# Reading a Nanobody Interface on a Bacteroidota Nitrogen Starvation Response Protein

The target is an MSMEG_0570 family nitrogen starvation response protein from Bacteroidota; the chain shown may be one domain of it. The binder is a nanobody, a single antibody domain that mostly grips through three loops, CDR1, CDR2 and CDR3. Both chains are numbered sequentially from their first residue.

Target sequence: MPEVNVTIEWPDKQKDSIYSPSTVLLQYIKSGDSLSIQDFDERISQALQLASQRVYERYGFECTSAMGELARLKARMASINDKNQLIKIL

Starting binder sequence: EVQLVESGGGQVETGGSLRLSCQASGSTSSIGVIAWFRQRPGKEREFVATIVFINSSITYGSSVKGRFTISRDNAKSTVYLQMNSLKPEDTAVYYCYAWSLLSESWGQGTQVTVSS

Folding the sequences together gives this model.
Amino acid sequence: MPEVNVTIEWPDKQKDSIYSPSTVLLQYIKSGDSLSIQDFDERISQALQLASQRVYERYGFECTSAMGELARLKARMASINDKNQLIKIL
Amino acid sequence: EVQLVESGGGQVETGGSLRLSCQASGSTSSIGVIAWFRQRPGKEREFVATIVFINSSITYGSSVKGRFTISRDNAKSTVYLQMNSLKPEDTAVYYCYAWSLLSESWGQGTQVTVSS
């Protein structure tokens, strides 16, 4: 499966690179988007879980990269109180 | 389903060190990430550090990078925050946070006070 990295900018302007083992991520977020934390959370949760599911279906074991990215992003978003703040997809 | 208890807080002089512990119990096998947050007096809670369990990836907040180190013991139930070169602005209540697909949990917090 082709893997992908997407660069984002958090509301505090810190840049971050999101890894996915599947290009399915590009169906959920795309360059040029500005998404609220709430919207990003929903999209990234769906995208990375689906990417992990596809790896499991193909290889028979959980993809640690997809689920690790989801866990990391969830923790990062937990510190952001205003869920209307924007993440930019670069 | 996961309970978190922080310990190791206390009072220390500027330049000193402290080591915080976060003991997880309950359904700990499903934990995806443990993180430390802090809340300074009159401020909103802010991110300090994460350790992702499945792949051991570590991330730090910019204000603590190079001074704080997050780590995990071999038994997978305890996460530590080694805090070095402490400054008065590190004074805060430090909270442990755990996330999984099933739930998220916060600890009750431990006070760290850095005197000048």

The site is mainly one face of a target helix running from Thr64 to Ala78. Small residues (Gly68, Ala71, Ala75, Ala78) leave room for binder side chains to lie close, while Arg72 and Lys74 add positive charge. In the starting design, the binder's Val33 (CDR1) sits against Ala71 and Ala75, Val52 and Ile54 (CDR2) cover Gly68, Arg72 and Thr64, and Trp99 (CDR3) covers Leu70, Ala71 and Lys74.

The structures are modelled, and every change in binding is likewise a prediction, not a measurement. Each round tests its swaps on the best design so far.

## Round 1

Characterise the binding outcome of p.Phe53Leu together with p.Ser57Arg, both in CDR2.

Prediction: Improved binding, by a clear step. The pair is carried forward.

Residue 53 has no steady target contact as Phe or as Leu. Residue 57 changes much more: Ser only grazes the target's Arg72, whereas Arg forms a salt bridge with the target's Glu69 and lies along Arg72. It also brings two positive charges near each other, a likely cost that Glu69 may offset. The contacts point to Arg57, but the swaps are not separated here.

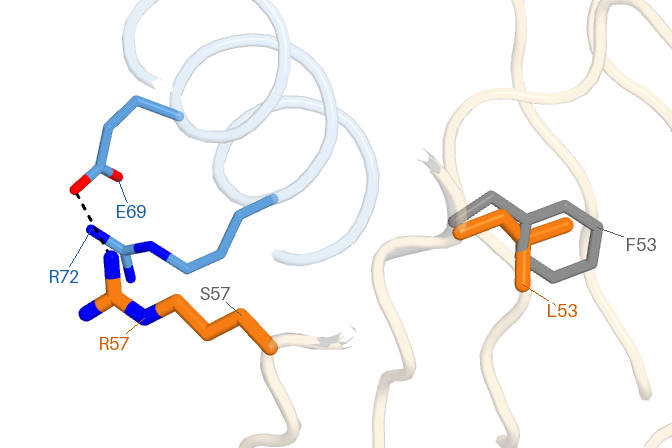
Close-up of p.Ser57Arg and p.Phe53Leu with the target's Glu69 and Arg72; old side chains are gray, new ones orange and target residues blue. Each close-up shows one of several predicted models, with close polar atoms joined by dashes; the description keeps to bonds found in a majority of the models.

## Round 2

Determine whether the variant with p.Thr28Val, p.Gly32Leu, p.Val33Ala and p.Ser56Gly retains, exceeds or falls short of the predicted binding of the best design so far.

Prediction: Falls far short of it. The best design stays as it was.

Before the swaps, Val33 rests on the target's Ala71 and Ala75, Gly32 just reaches Ala71, and Thr28 and Ser56 have no steady contact. Afterwards the model gives no placement firm enough to read contacts from. Shrinking Val33 to Ala may cost greasy surface against the helix, but four swaps came together and none can be singled out.

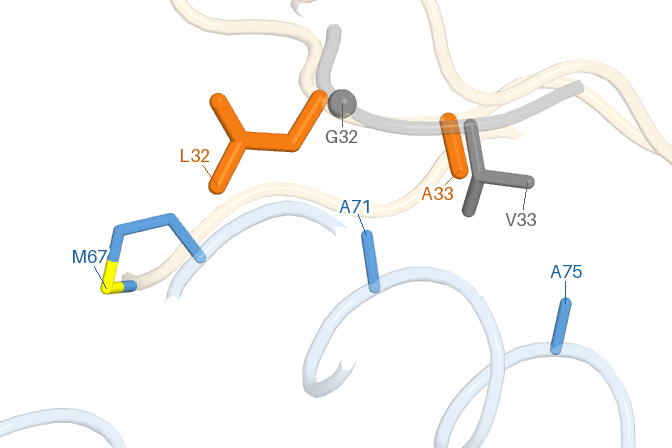
Close-up of p.Val33Ala and p.Gly32Leu with the target's Met67, Ala71 and Ala75.

## Round 3

Estimate whether p.Arg57Gly, in CDR2, improves, impairs or maintains binding.

Prediction: Likely impairs, and severely. The swap is not kept.

This round isolates position 57. Arg57 holds the salt bridge with the target's Glu69 and packs along Arg72. Gly has no side chain, so it can do neither, and the variant's pose is no longer reliable. The inference is that this design leans heavily on the side chain at 57.

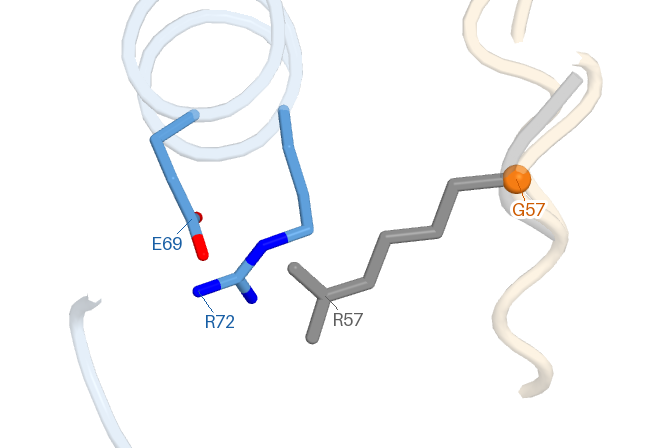
Close-up of p.Arg57Gly, the variant laid onto the earlier design's pose, with the target's Glu69 and Arg72.

## Round 4

I hope you don't mind my asking, but do p.Val33Ala and p.Arg57Gly together reduce how well the binder is predicted to hold onto the target?

Prediction: Yes, the hold is greatly reduced. The best design so far is unchanged.

Val33 touches the target's Ala71 and Ala75; Arg57 engages Glu69 and Arg72. With both cut back, the model again offers no dependable pose. Since p.Arg57Gly alone gives a similarly large loss, it could account for this one, and the share owed to Ala33 remains unknown.

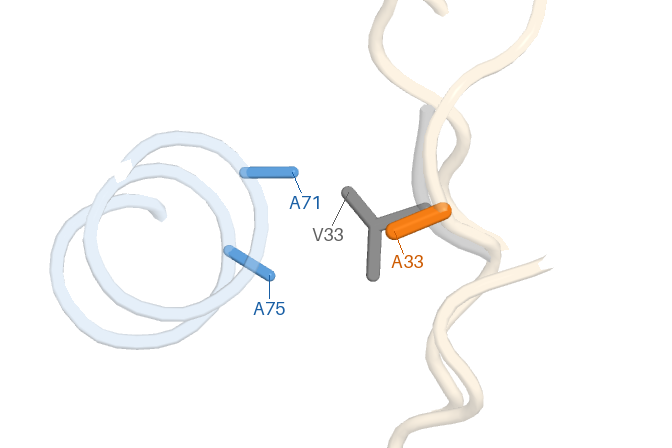
Close-up of p.Val33Ala, the variant laid onto the earlier design's pose, with the target's Ala71 and Ala75.

## Round 5

Does the p.Gly32Leu variant, changed in CDR1 alone, outperform the best design so far at predicted binding?

Prediction: Yes, it outperforms, by a clear step. Leu32 is carried forward.

The new side chain itself adds little: like Gly before it, Leu32 only brushes the target's Ala71. The gains appear in CDR2, where Ile54 now also packs against Met67 and Gly68, and the Asn55 side chain hydrogen-bonds to the backbone of Thr64. A greasy residue plausibly suits the ground near Ala71, though the benefit may be largely indirect.

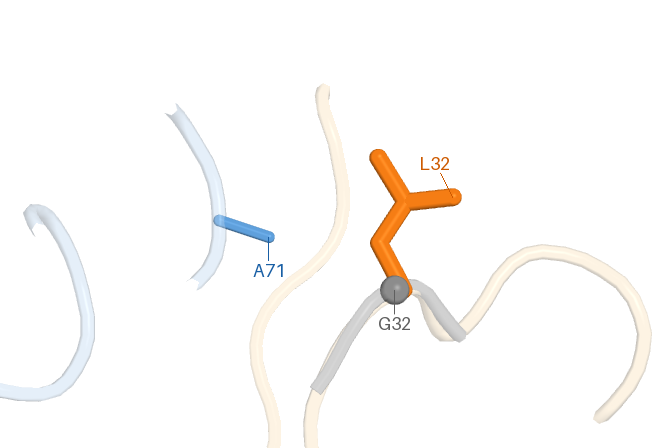
Close-up of p.Gly32Leu with the target's Ala71.

## Round 6

Classify the effect of p.Arg57Tyr on predicted interface affinity: enhancing, neutral or detrimental?

Prediction: Detrimental, strongly so. Arg57 stays.

Tyr57 still packs on the target's Arg72, so that contact survives. What disappears is the salt bridge with Glu69, because Tyr carries no positive charge. Losing the close pairing of Arg57 with Arg72 does not make up for it. Covering Arg72 is evidently not enough at this position; answering Glu69 seems to matter more.

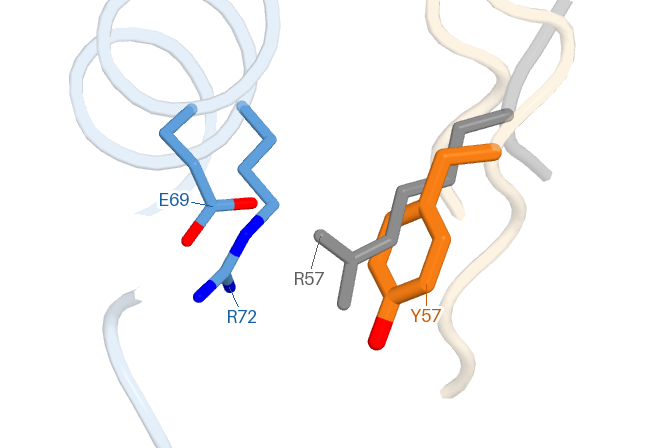
Close-up of p.Arg57Tyr with the target's Glu69 and Arg72.

## Round 7

Characterise the binding outcome of p.Ile54Arg (CDR2) with p.Ser100Thr (CDR3).

Prediction: Impaired binding, by a plain margin. Neither swap is kept.

Ile54 packs on the target's Thr64, Met67 and Gly68. Arg54 keeps only Thr64 but gains a salt bridge with Glu62. The hydrogen bond from Asn55 to the Thr64 backbone is lost, and residue 100 has no steady contact either way. One reading is that the new charge pair does not repay the greasy contact given up, but the pair of swaps leaves this open.

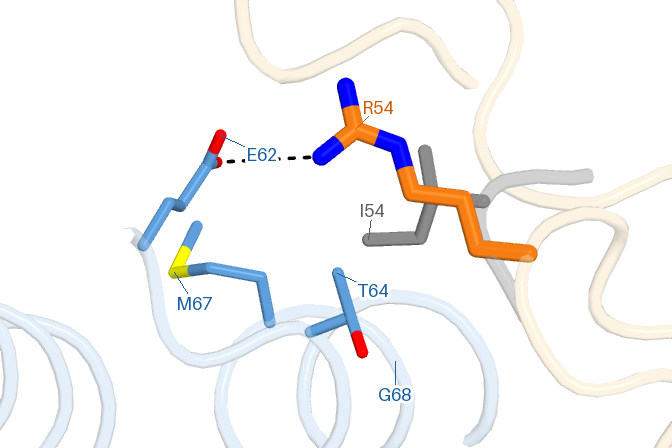
Close-up of p.Ile54Arg with the target's Glu62, Thr64, Met67 and Gly68.

## Round 8

Determine whether the p.Ile54Arg variant, without any other swap, retains, exceeds or falls short of the predicted binding of the best design so far.

Prediction: Retains it, near enough. With no gain, Ile54 stays in the best design.

Here Arg54 packs on the target's Thr64 without a salt bridge to Glu62. Leu32 settles more firmly on Ala71, while Phe37 loses Ala78 and Asn55 loses its bond to Thr64. Gains and losses may roughly cancel. Position 54 therefore seems to accept either a greasy or a charged side chain, and the contacts do not show why adding Thr100 in the previous round goes with a worse result.

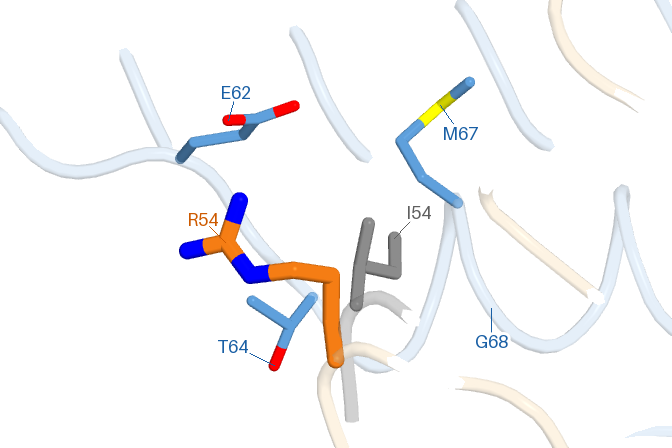
Close-up of p.Ile54Arg as a lone swap with the target's Glu62, Thr64, Met67 and Gly68.

## Round 9

Estimate whether p.Leu32Ile, p.Val33Leu, p.Arg57Gly and p.Leu101Lys together improve, impair or maintain binding.

Prediction: Likely impair, by a wide margin. None is carried forward.

Three contacts are at stake besides Leu32's light touch on Ala71: Val33 on the target's Ala71 and Ala75, Leu101 on Met67, and Arg57 on Glu69 and Arg72. No trustworthy pose remains to show their replacements. Losing Arg57 is a likely contributor, given its effect alone; the other three swaps cannot be judged.

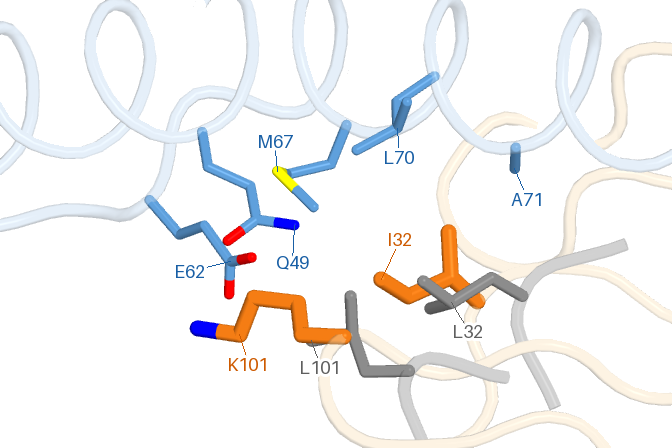
Close-up of p.Leu101Lys and p.Leu32Ile with the target's Gln49, Glu62, Met67, Leu70 and Ala71.

## Round 10

I hope you don't mind my asking, but do p.Val33Met and p.Arg57Lys together reduce how well the binder is predicted to hold onto the target?

Prediction: Yes, the hold is much reduced. Val33 and Arg57 remain.

Met33 shifts from the target's Ala71 and Ala75 to Lys74 and Ala75. Lys57 keeps the positive charge yet forms no salt bridge with Glu69 and only skims Arg72. New contacts from the binder's Glu44 to Asn81 and from Val52 to Ala71 do not rescue the design. Charge alone may not suffice at 57, although Met33 could share the blame.

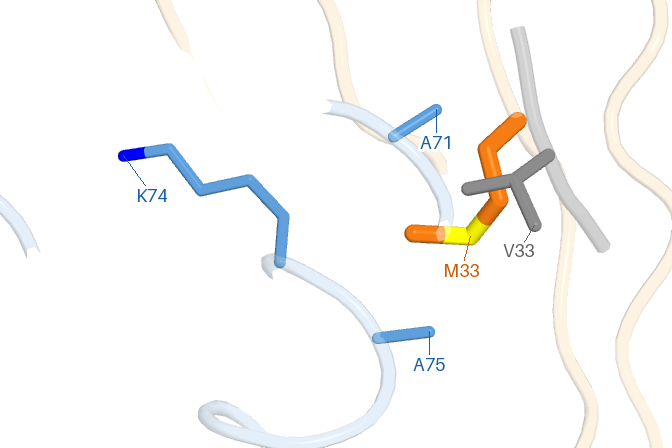
Close-up of p.Val33Met with the target's Ala71, Lys74 and Ala75.

## Round 11

Does the p.Thr59Trp variant, changed in CDR2, outperform the best design so far at predicted binding?

Prediction: No, they perform about alike. Thr59 stays.

Thr59 barely reaches the target's Arg72, while the broad aromatic Trp59 packs on it. In exchange, Arg57 no longer packs there, though it keeps its salt bridge with Glu69. The likely lesson is that one residue has replaced another over the same Arg72 surface, adding little overall.

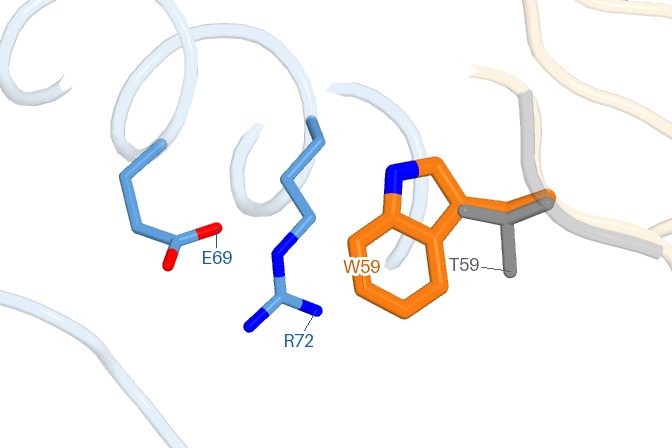
Close-up of p.Thr59Trp with the target's Glu69 and Arg72.

## Round 12

Classify the effect of p.Val33Met, p.Ile54Thr, p.Asn55Gln and p.Trp99Tyr together on predicted interface affinity: enhancing, neutral or detrimental?

Prediction: Detrimental, by a large margin. The best design is unchanged.

The four original residues span much of the site: Val33 on the target's Ala71 and Ala75, Ile54 on Thr64, Met67 and Gly68, Asn55 bonded to the Thr64 backbone, and Trp99 on Leu70, Ala71 and Lys74. The variant's pose is too uncertain to read. Thr54 and Tyr99 offer less greasy surface than Ile and Trp, a possible cause that this group cannot confirm.

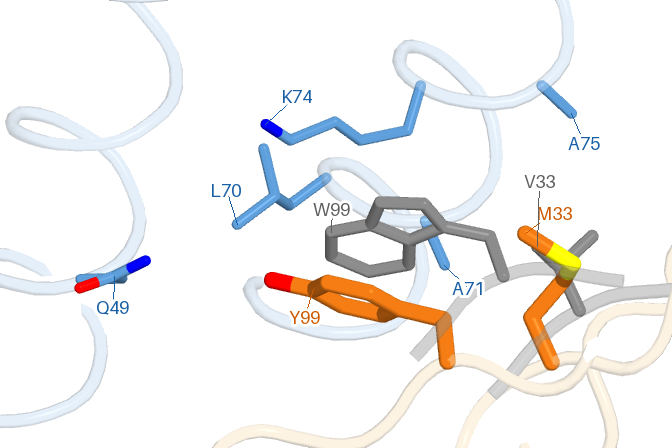
Close-up of p.Trp99Tyr and p.Val33Met with the target's Gln49, Leu70, Ala71, Lys74 and Ala75.

## Round 13

Characterise the binding outcome of p.Ile54Leu, p.Asn55Ser, p.Trp99Phe and p.Leu101Ile together.

Prediction: Severely impaired binding. All four swaps are dropped.

These are mild changes on paper: three keep a greasy side chain, and Ser remains polar like Asn. Still, the model finds no convincing placement. Phe99 is smaller than Trp99, which covers the target's Leu70, Ala71 and Lys74, so lost surface there is one possibility. The contacts cannot say which swap matters.

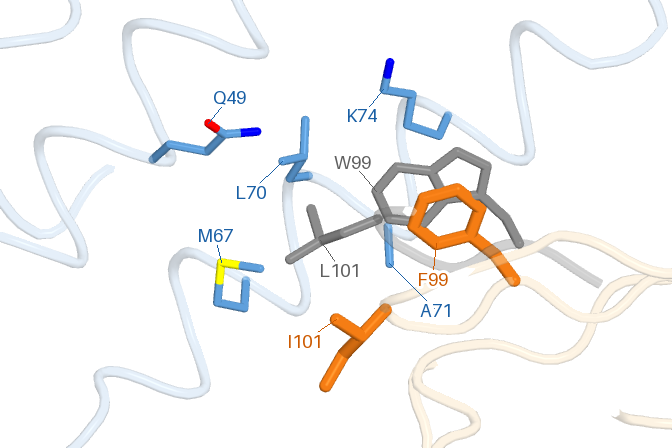
Close-up of p.Trp99Phe and p.Leu101Ile with the target's Gln49, Met67, Leu70, Ala71 and Lys74.

## Round 14

Determine whether the variant with p.Val33Leu, p.Val52Leu, p.Arg57Gly and p.Leu101Lys retains, exceeds or falls short of the predicted binding of the best design so far.

Prediction: Falls far short of it. Nothing is carried forward.

Val33 and Val52 lie against the helix, at the target's Ala71 and Ala75 and at Gly68 and Arg72 respectively. Leu is bulkier at both places and may fit less well, but p.Arg57Gly is present again and is damaging alone. With no reliable pose, the others' effects stay hidden.

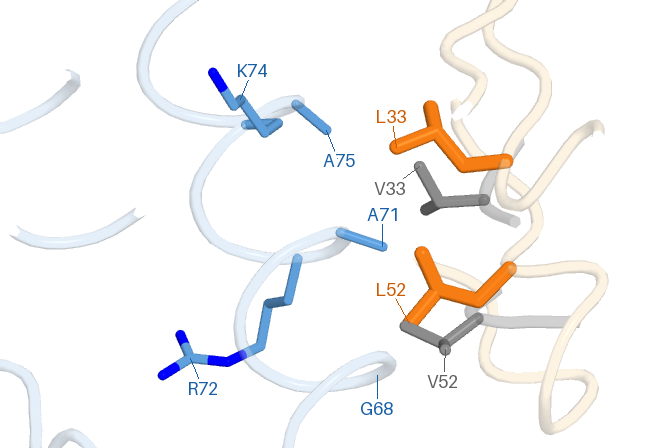
Close-up of p.Val52Leu and p.Val33Leu with the target's Gly68, Ala71, Arg72, Lys74 and Ala75.

## Round 15

Estimate whether p.Val52Thr, p.Ile54Arg, p.Ser100Thr and p.Leu101Pro together improve, impair or maintain binding.

Prediction: Likely improve, by a clear step. All four are carried forward.

Thr52 keeps Val52's contacts with the target's Gly68 and Arg72. Arg54 pairs with Glu62 and packs on Thr64, while Pro101 gives up Met67. Elsewhere, Val33 reaches Arg72, the Arg57 side chain hydrogen-bonds to the Ser17 backbone, and the backbone of Tyr60 bonds to Gln14. Phe37 loses Ala78, and Asn55 loses its bond to Thr64. Arg54 and Thr100 without the other two gave a worse result, so Thr52, Pro101 or both probably help in this setting.

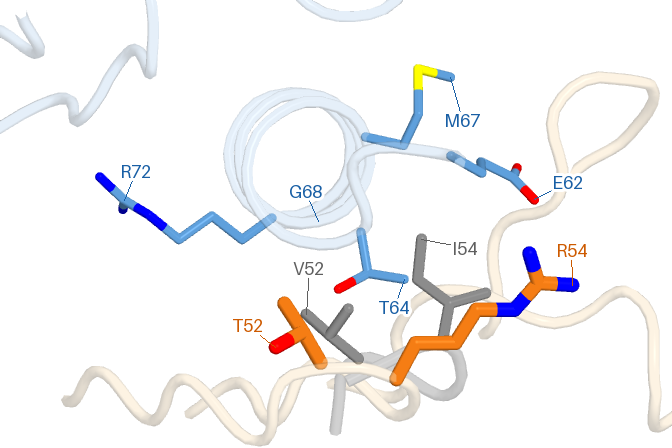
Close-up of p.Ile54Arg and p.Val52Thr with the target's Glu62, Thr64, Met67, Gly68 and Arg72.

## Round 16

I hope you don't mind my asking, but do p.Leu32Phe, p.Thr52Asp, p.Arg54Thr and p.Arg57Tyr together reduce how well the binder is predicted to hold onto the target?

Prediction: Yes, the hold is drastically reduced. The swaps are not kept.

The group removes both arginines that pair with target acids, Arg54 with Glu62 and Arg57 with Glu69, and leaves no dependable pose. Losing those positive charges is a reasonable explanation, especially as p.Arg57Tyr is harmful alone. The parts played by Phe32 and Asp52 cannot be separated.

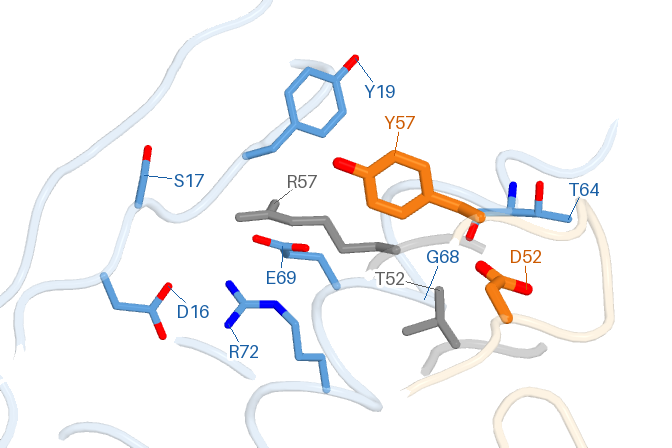
Close-up of p.Arg57Tyr and p.Thr52Asp with the target's Asp16, Ser17, Tyr19, Thr64, Gly68, Glu69 and Arg72.

## The design that stands at the end

The overall best is the design from Round 15, predicted to bind far better than the start.

Final binder sequence: EVQLVESGGGQVETGGSLRLSCQASGSTSSILVIAWFRQRPGKEREFVATITLRNSRITYGSSVKGRFTISRDNAKSTVYLQMNSLKPEDTAVYYCYAWTPLSESWGQGTQVTVSS

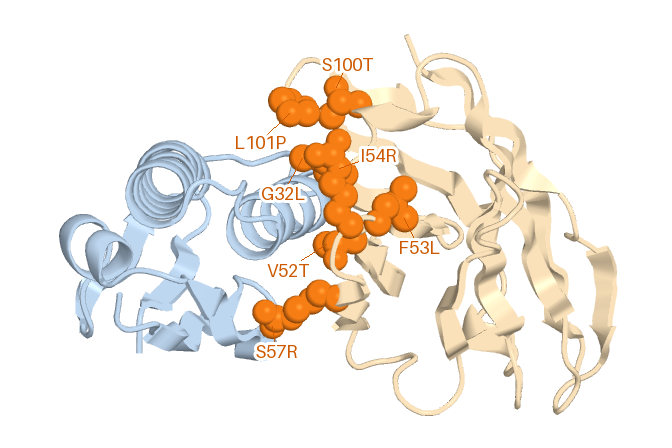
The whole final complex, with the target pale blue, the binder pale orange and the side chains that differ from the start shown as orange spheres.

## What this target wants from a binder

The predictions favor Arg at position 57 above all. It answers the target's Glu69 and lies along Arg72. Gly and Tyr each fail there alone, and Lys fails alongside Met33, so neither packing nor charge by itself appears sufficient.

Against the helix, they favor compact, greasy Val33 beside Ala71 and Ala75, and broad Trp99 over Leu70, Ala71 and Lys74. Replacements at both positions appear only in losing groups, so caution is wise but the blame is unproven. Leu32 is favored over Gly by a swap tested alone.

Other positions are more forgiving. Position 54 accepts Ile or Arg, with Arg able to pair with Glu62. Position 52 works as Val or Thr, both compact enough to sit by Gly68 and Arg72. Trp59 brings no gain, and the Asn55 bond to Thr64 is absent from the final design, so it seems dispensable.

What to avoid, then, is giving up the Glu69 salt bridge, or counting on extra cover over Arg72 to replace it.